Student: The target is a DUF2188 domain-containing protein from Bacteroidaceae.

Target sequence: MKTYDIYFSDGSSSDNKGFFIRTEEKAIRMAEDMLVKGNSYIEDYAGGTISVVDSEGNTVWSKPIPVQ

Starting antibody Fv, numbered sequentially along each chain: VH: QVQLVQSGAEVKKPGASVKVSCKASGYTFTYYFIHWVRQAPGQGLEWMGTIDILLNLTNYAQKFQGRVSMTRDTSTSTVYMELSSLRYEDTAVYYCARDSRLVGDYSSSKRNRYFDYWGQGTLVTVSS VL: QSVLTQPASVSGSPGQSITISCTGTSSDIGKRNSVSWYQQHPGKAPKLMIYEGNKRASGVSSRFSGSKSGNTASLTISGLQAEDEADYYCFSYLAKGKFVFGGGTKLTVL

The two are predicted to dock like this:
């Protein structure tokens, strides 16, 4: 079953939330919510990229993370 | 059942390199990060770094940056940790450990990382 | 890594309850970060006991429980038994690049 996760990158480091999200649409909504509300990953990766990656390694959505 | 089986003990001289392997079984290898954690004799656990198996991306503890390399071979479900320019203080047991993942519908902002399965450990002794 | 502080040792008698503390120096240990606890017997790999602050790993006795108050996480072992004698480590992922174990606590069962 294809699953999705949320990744954060600043060009030299990367991290993920470690989720097995079942749908692309939900993963995108969760990532957009993190951009709006903020969290410690958003703070750590300010100026980088947040993305949704499927279980085959494909990036299916991405946005820049604003600089604080 | 999930297993992480590591290569055998090593004895190395100062200045040499060591490469420890960790073979994973019982789960989908690309779905989880693998971390390396070491423990010097009589000391606590020390995190060294992690590798994202799916994307082949690494993050190393600052202390080991420039001396550690983590790689994987998806065809054999095996992770490798190589530590170079060995010193006496690198004498330790080296563990691989599987990073947990969350399943299902989740919106929490918390960092929920933990190591649910561990390899048996590999003793690396640095002596002249 | 000095950001998670545990007592070096604790002791108790069979049948008693003991608590091992894990105090962070970073903000958010109890809000934005979860804590896990590992038991390690001599010569063995660590074993996950508690994850996400208070959840027991599969096969772990209900004598083990986790809790938090402010910036301090606690592992409580009730009905202490000889086999509980081991080293115990807390762990948390505190920030980018900060995967941190506490210094460890040696539990002696008298």
């Amino acid at each position: 079953m294809k699953t999705y996760d949320i990744y954060f990158s600043d060009g030299s480091s990367s991290d993920n939330k470690g989720f097995f999200i079942r749908t692309e649409e939900k993963a995108i909504r969760m990532a957009e919510d993190m951009l709006v509300k903020g969290n410690s990953y958003i703070e750590d990766y300010a100026g980088g990229t947040i993305s949704v990656v499927d279980s085959e390694g494909n990036t299916v959505w991405s946005k820049p993370i604003p600089v604080q | 059942q999930v297993q992480l089986v590591q290569s055998g003990a090593e004895v190395k001289k100062p200045g040499a390199s060591v490469k420890v392997s960790c073979k994973a079984s019982g789960y989908t290898f690309t779905y989880y990060f693998i971390h390396w954690v070491r423990q010097a004799p009589g000391q606590g656990l020390e995190w060294m770094g992690t590798i994202d198996i799916l994307l082949n991306l690494t993050n190393y503890a600052q202390k080991f940056q420039g001396r550690v390399s983590m790689t994987r071979d998806t065809s054999t479900s095996t992770v490798y940790m190589e530590l170079s320019s060995l010193r006496y203080e690198d004498t330790a047991v080296y563990y691989c450990a599987r990073d947990s993942r969350l399943v299902g519908d989740y919106s929490s902002s918390k960092r929920n990382r933990y190591f649910d399965y561990w390899g048996q450990g590999t003793l690396v002794t640095v002596s002249s | 890594q000095s950001v998670l502080t545990q007592p070096a040792s604790v002791s108790g008698s069979p049948g008693q309850s003991i608590t091992i503390s894990c105090t962070g120096t970073s903000s958010d240990i109890g809000k934005r970060n979860s804590v896990s606890w590992y038991q390690q017997h001599p010569g063995k790999a660590p074993k996950l006991m508690i994850y996400e602050g208070n959840k027991r790993a599969s096969g772990v006795s209900s004598r083990f429980s986790g809790s938090k108050s402010g910036n301090t996480a606690s592992l409580t072992i009730s009905g202490l038994q000889a086999e509980d004698e081991a080293d115990y480590y807390c762990f948390s992922y505190l920030a980018k690049g900060k995967f941190v174990f506490g210094g460890g606590t040696k539990l002696t069962v008298l």

All structures and outcomes here are computed rather than measured, so real binding may differ.

What does H:V103D/H:S109Y do in the heavy chain?

Tutor: It gives a predicted gain and becomes the working design. H:Asp103 trades valine's contact with target Phe20 for a salt bridge to target Lys17. H:Tyr109 rests against target Asn39 and Tyr41, where serine hardly reached the surface. Either substitution could be responsible.

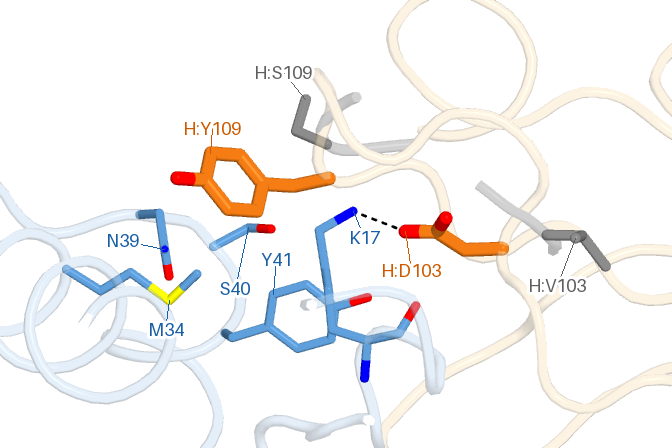
H:V103D/H:S109Y near target Lys17, Asn39 and Tyr41, with old side chains gray, new ones orange and target residues blue. Here and below, any dashes link polar atoms that lie close in one sampled model; the text counts only contacts that most of the models share.

Student: And adding H:F33N/H:R111Y?

Tutor: This is computed to be favorable, and both are kept. H:Asn33 hydrogen-bonds to target Asn16, a polar residue that phenylalanine only leaned against. H:Tyr111 gives up arginine's salt bridges to target Asp15 and Asp44, but hydrogen-bonds to Asp44 and the Ser40 and Tyr41 backbone. In the light chain, L:Arg32 now pairs with target Asp44, perhaps compensating.

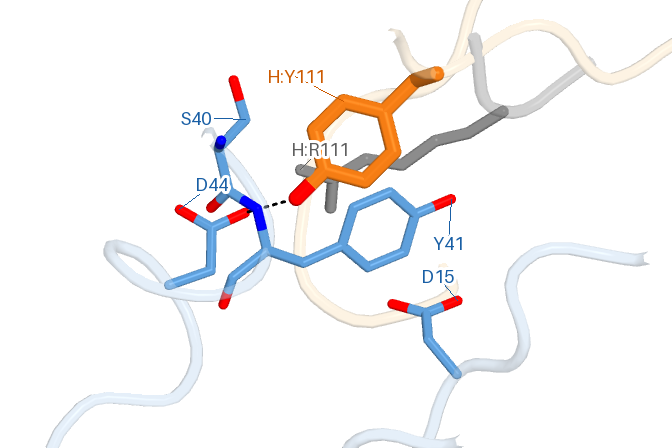
H:R111Y beside target Asp15, Ser40, Tyr41 and Asp44.

Student: How does H:S108K/H:Y111Q fare?

Tutor: The prediction hardly moves, so the working design stays. H:Lys108, like serine, only grazes the target. H:Gln111 exchanges tyrosine's hydrogen bonds for contact with target Phe19, suggesting those bonds are dispensable.

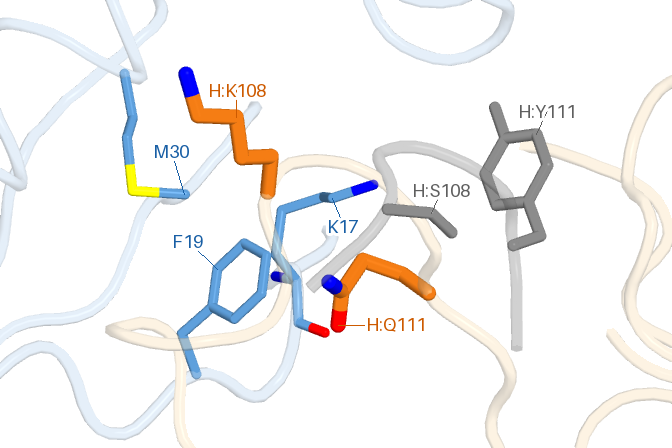
H:S108K/H:Y111Q with target Lys17, Phe19 and Met30.

Student: What about H:Y111F/L:K96M?

Tutor: This candidate comes out about level and is set aside. Lacking the hydroxyl, H:Phe111 makes no hydrogen bonds but still covers target Ser40 and Tyr41. L:Met96 keeps much of lysine's packing without the salt bridge to target Asp10. H:Arg101 also loses its bridge to target Asp5.

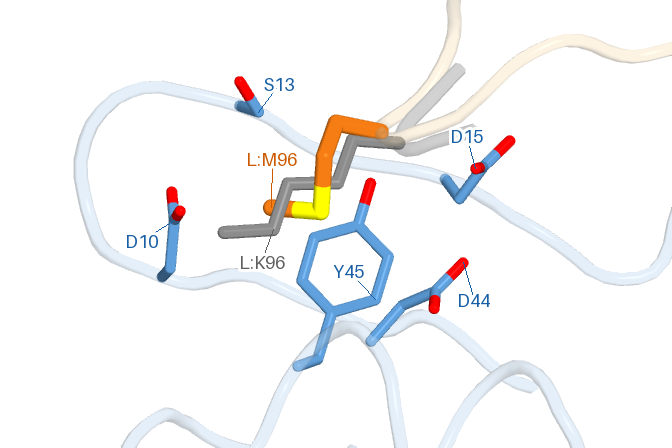
L:K96M among target Asp10, Ser13, Asp44 and Tyr45.

Student: What follows from H:L54V/H:D105K?

Tutor: A predicted loss, so neither is kept. H:Leu54 lies against the target's Ser55, Glu56 and Gly57 loop, which the shorter valine scarcely reaches. Reversing the charge at H:105 also removes a salt bridge to target Lys26. Both could contribute.

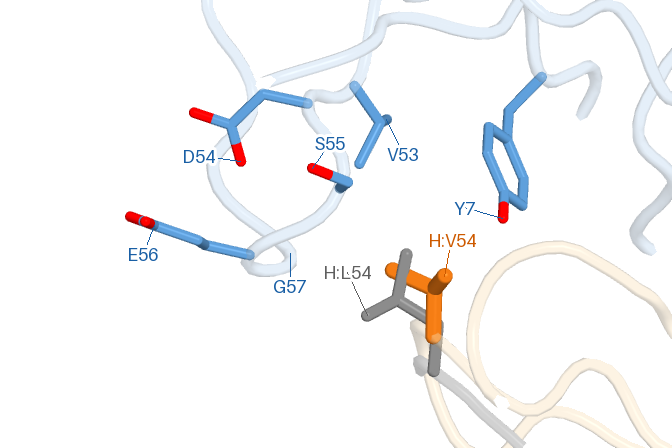
H:L54V beside target Tyr7, Ser55, Glu56 and Gly57.

Student: And H:L54G/L:Y93M?

Tutor: It is computed to be strongly unfavorable and is dropped. With no side chain, H:Gly54 loses leucine's hold on that loop. L:Met93 touches target Asp15 and Tyr41 but lacks tyrosine's hydrogen bond to Asp15.

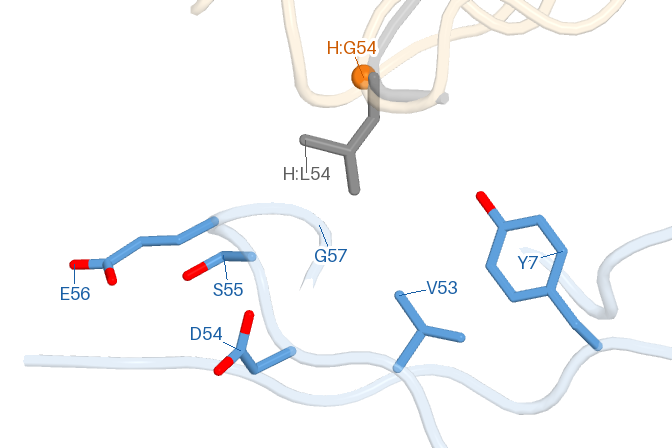
H:L54G with target Tyr7 and Val53 through Gly57.

Student: What happens with L:Y93N/L:G97H?

Tutor: There is little predicted change, and the working design stands. L:Asn93 and L:His97 each lose a hydrogen bond to target Asp15, and neither makes a firm contact. Since L:Tyr93 seems replaceable, the previous loss probably owes more to removing H:Leu54.

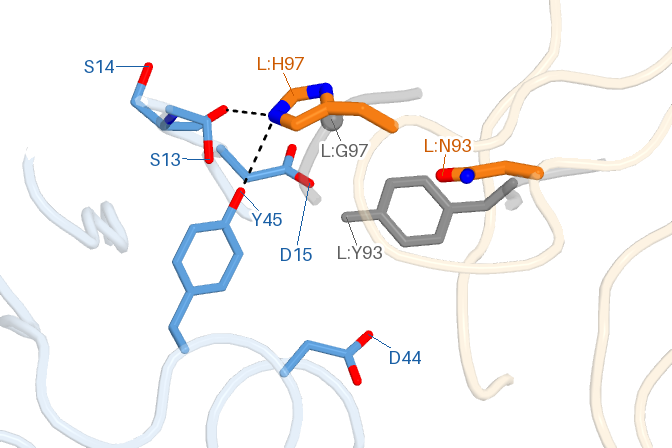
L:Y93N/L:G97H near target Ser13, Ser14, Asp15 and Tyr45.

Student: How about H:D103V/H:D105Y?

Tutor: The result is roughly neutral, and neither is adopted. In the working design, H:Asp103 now pairs with target Arg22, and H:Asp105 with target Lys26. Both bridges disappear with almost nothing replacing them, so the contacts don't explain the tolerance. Exposed charges may be nearly as well satisfied by water.

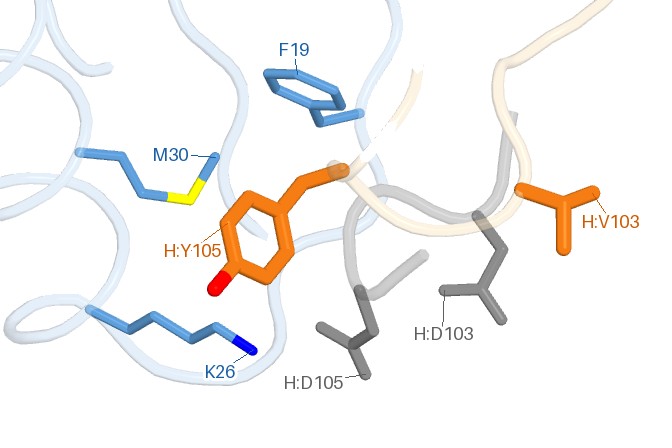
H:D103V/H:D105Y with target Phe19, Lys26 and Met30.

Student: What does H:N33Y/H:L54A do?

Tutor: It brings a large predicted loss and is discarded. H:Tyr33 still hydrogen-bonds to target Asn16, but H:Ala54 leaves the Ser55 loop for target Phe19, and H:Asn59 loses its bond to the target's Ser14 backbone. The binder seems to shift, perhaps through the smaller alanine, the bulkier tyrosine or both.

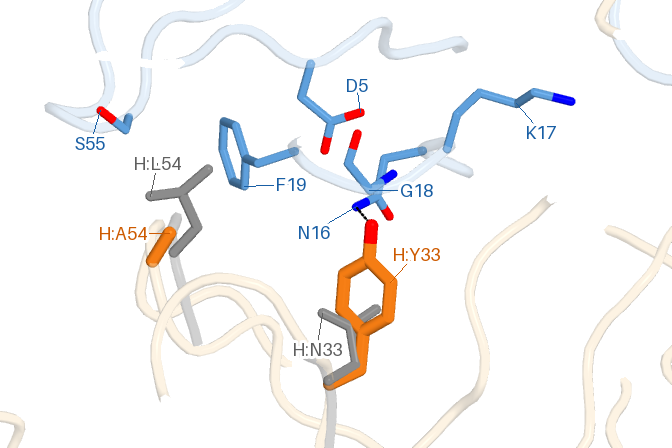
H:N33Y/H:L54A near target Asn16, Phe19 and Ser55.

Student: And H:D103N/H:Y111D?

Tutor: This is computed to make little difference, so it is left out. Neutral H:Asn103 loses the bridge to target Arg22, while H:Asp111 retains only tyrosine's packing against target Tyr41. Both positions again look permissive.

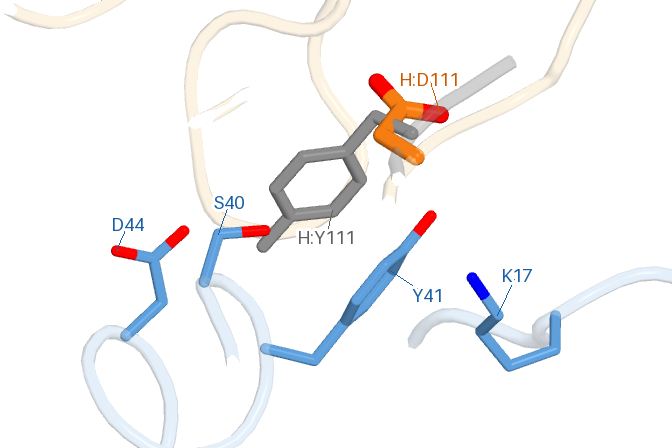
H:Y111D beside target Lys17, Ser40, Tyr41 and Asp44.

Student: What comes of H:Y31D/L:Y93R?

Tutor: A predicted gain makes this the working design. Where tyrosine hydrogen-bonded to target Asp15, L:Arg93 forms salt bridges to both Asp15 and Asp44 and lies against Tyr41. A long, positive side chain plausibly suits this acidic patch, though its effect isn't isolated. H:Asp31 keeps contact with target Phe20 but not Ser55, and H:Tyr111 moves from target Ser40 and Asp44 toward Lys17.

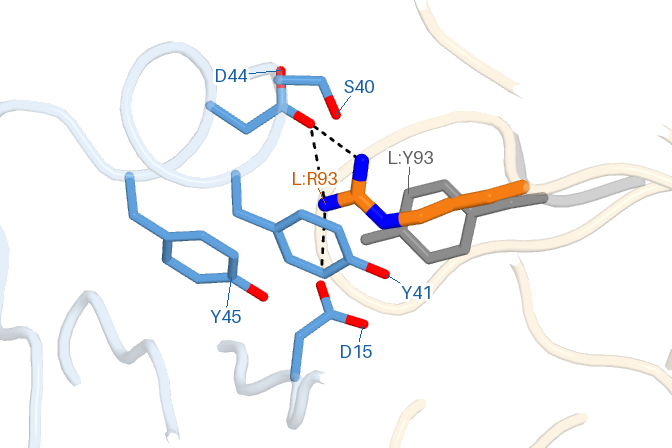
L:Y93R among target Asp15, Tyr41 and Asp44.

Student: How does H:G104P/L:R32I compare?

Tutor: About equal, and it is not carried forward. Proline, which has no backbone NH, replaces glycine's hydrogen bonds to target Phe20 and Lys26 with nonpolar contacts to Phe19, Ile21 and Met30. L:Ile32 loses arginine's bridges to target Glu43 and Asp44. The new packing may offset those losses.

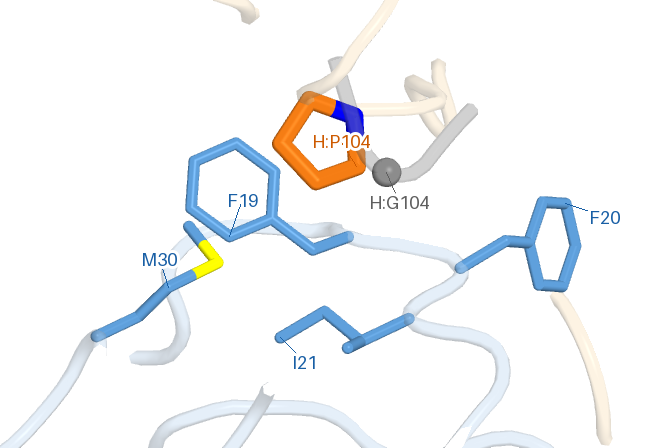
H:G104P with target Phe19, Phe20, Ile21 and Met30.

Student: And L:K96H/L:F99Y?

Tutor: The prediction is essentially unchanged, as is the working design. L:His96 gives up lysine's broad contacts, including the bridge to target Asp10, but hydrogen-bonds to the Asp44 backbone. Either ring at L:99 merely brushes target Asp15.

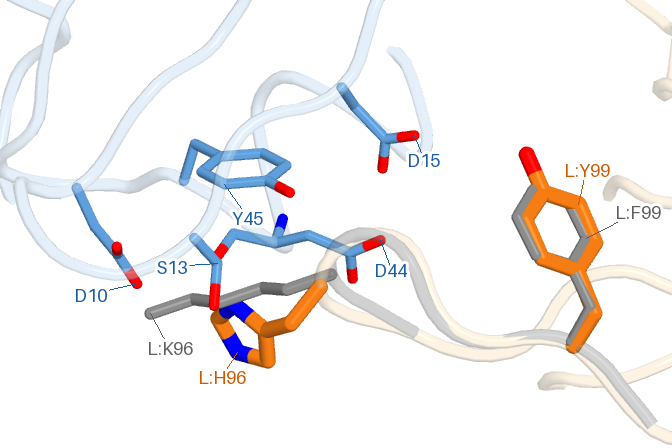
L:K96H/L:F99Y near target Asp10, Asp15 and Asp44.

Student: What about H:D31V/H:L54F?

Tutor: A large predicted loss rules it out. H:Val31 still touches target Phe20, and H:Phe54 meets the same loop residues as leucine, though H:Leu55 loses target Gly57. These small changes don't readily explain so large an effect; the rigid ring may fit poorly.

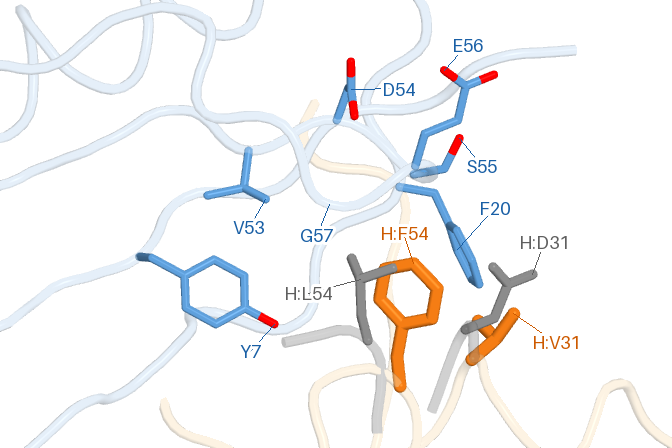
H:D31V/H:L54F with target Phe20, Ser55, Glu56 and Gly57.

Student: What does H:L102Q/L:R32D give?

Tutor: No clear predicted gain or loss, so neither is retained. H:Gln102 loses leucine's packing against target Phe19 but preserves the bonds to Gly18 and Phe20, which use only backbone atoms. L:Asp32 exchanges arginine's salt bridges for hydrogen bonds to target Ser40.

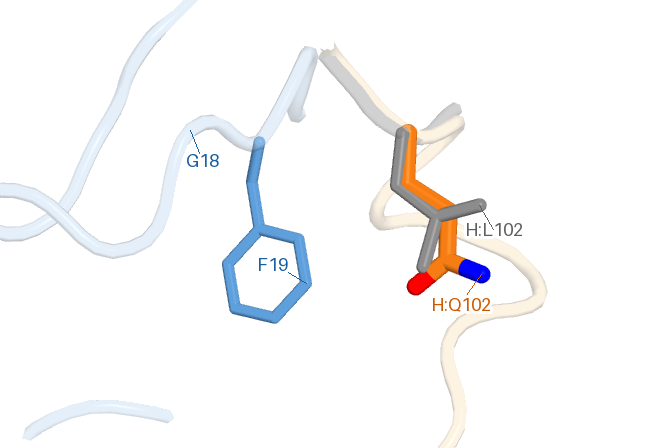
H:L102Q beside target Gly18 and Phe19.

Student: Which design is best overall?

Tutor: The one carrying H:Y31D/H:F33N/H:V103D/H:S109Y/H:R111Y/L:Y93R, a large predicted gain over the start, with a confidently modelled interface.

Its sequence: VH: QVQLVQSGAEVKKPGASVKVSCKASGYTFTDYNIHWVRQAPGQGLEWMGTIDILLNLTNYAQKFQGRVSMTRDTSTSTVYMELSSLRYEDTAVYYCARDSRLDGDYSSYKYNRYFDYWGQGTLVTVSS VL: QSVLTQPASVSGSPGQSITISCTGTSSDIGKRNSVSWYQQHPGKAPKLMIYEGNKRASGVSSRFSGSKSGNTASLTISGLQAEDEADYYCFSRLAKGKFVFGGGTKLTVL

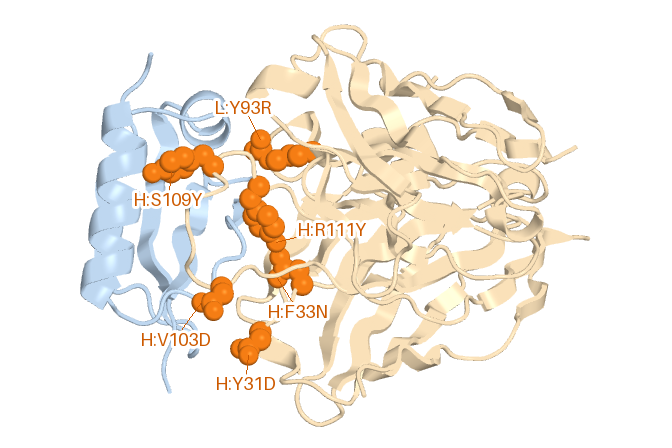
The whole final complex, with the target pale blue, the binder pale orange and side chains that differ from the start as orange spheres.

Student: What does this target want from a binder?

Tutor: The predictions most consistently favor leucine at H:54, against the target's Ser55 to Gly57 loop. Every candidate with a smaller or aromatic residue there loses ground, although each carries a second substitution.

They also favor arginine at L:93 between target Asp15 and Asp44, a small hydrogen-bonding residue at H:33 facing target Asn16, and tyrosine at H:109, which ends up bonded to target Asp33. Each arrives with a partner, so individual credit is uncertain.

The modelled interface also rests on H:Asp52 and H:Leu55 at target Tyr7, and on H:Arg101 and the H:102 backbone along target Gly18 to Phe20, though their importance is untested. H:103, H:111, L:32 and L:96 accept varied side chains. Avoid shrinking or enlarging H:Leu54, and don't assume every salt bridge matters, since several vanish with little predicted cost.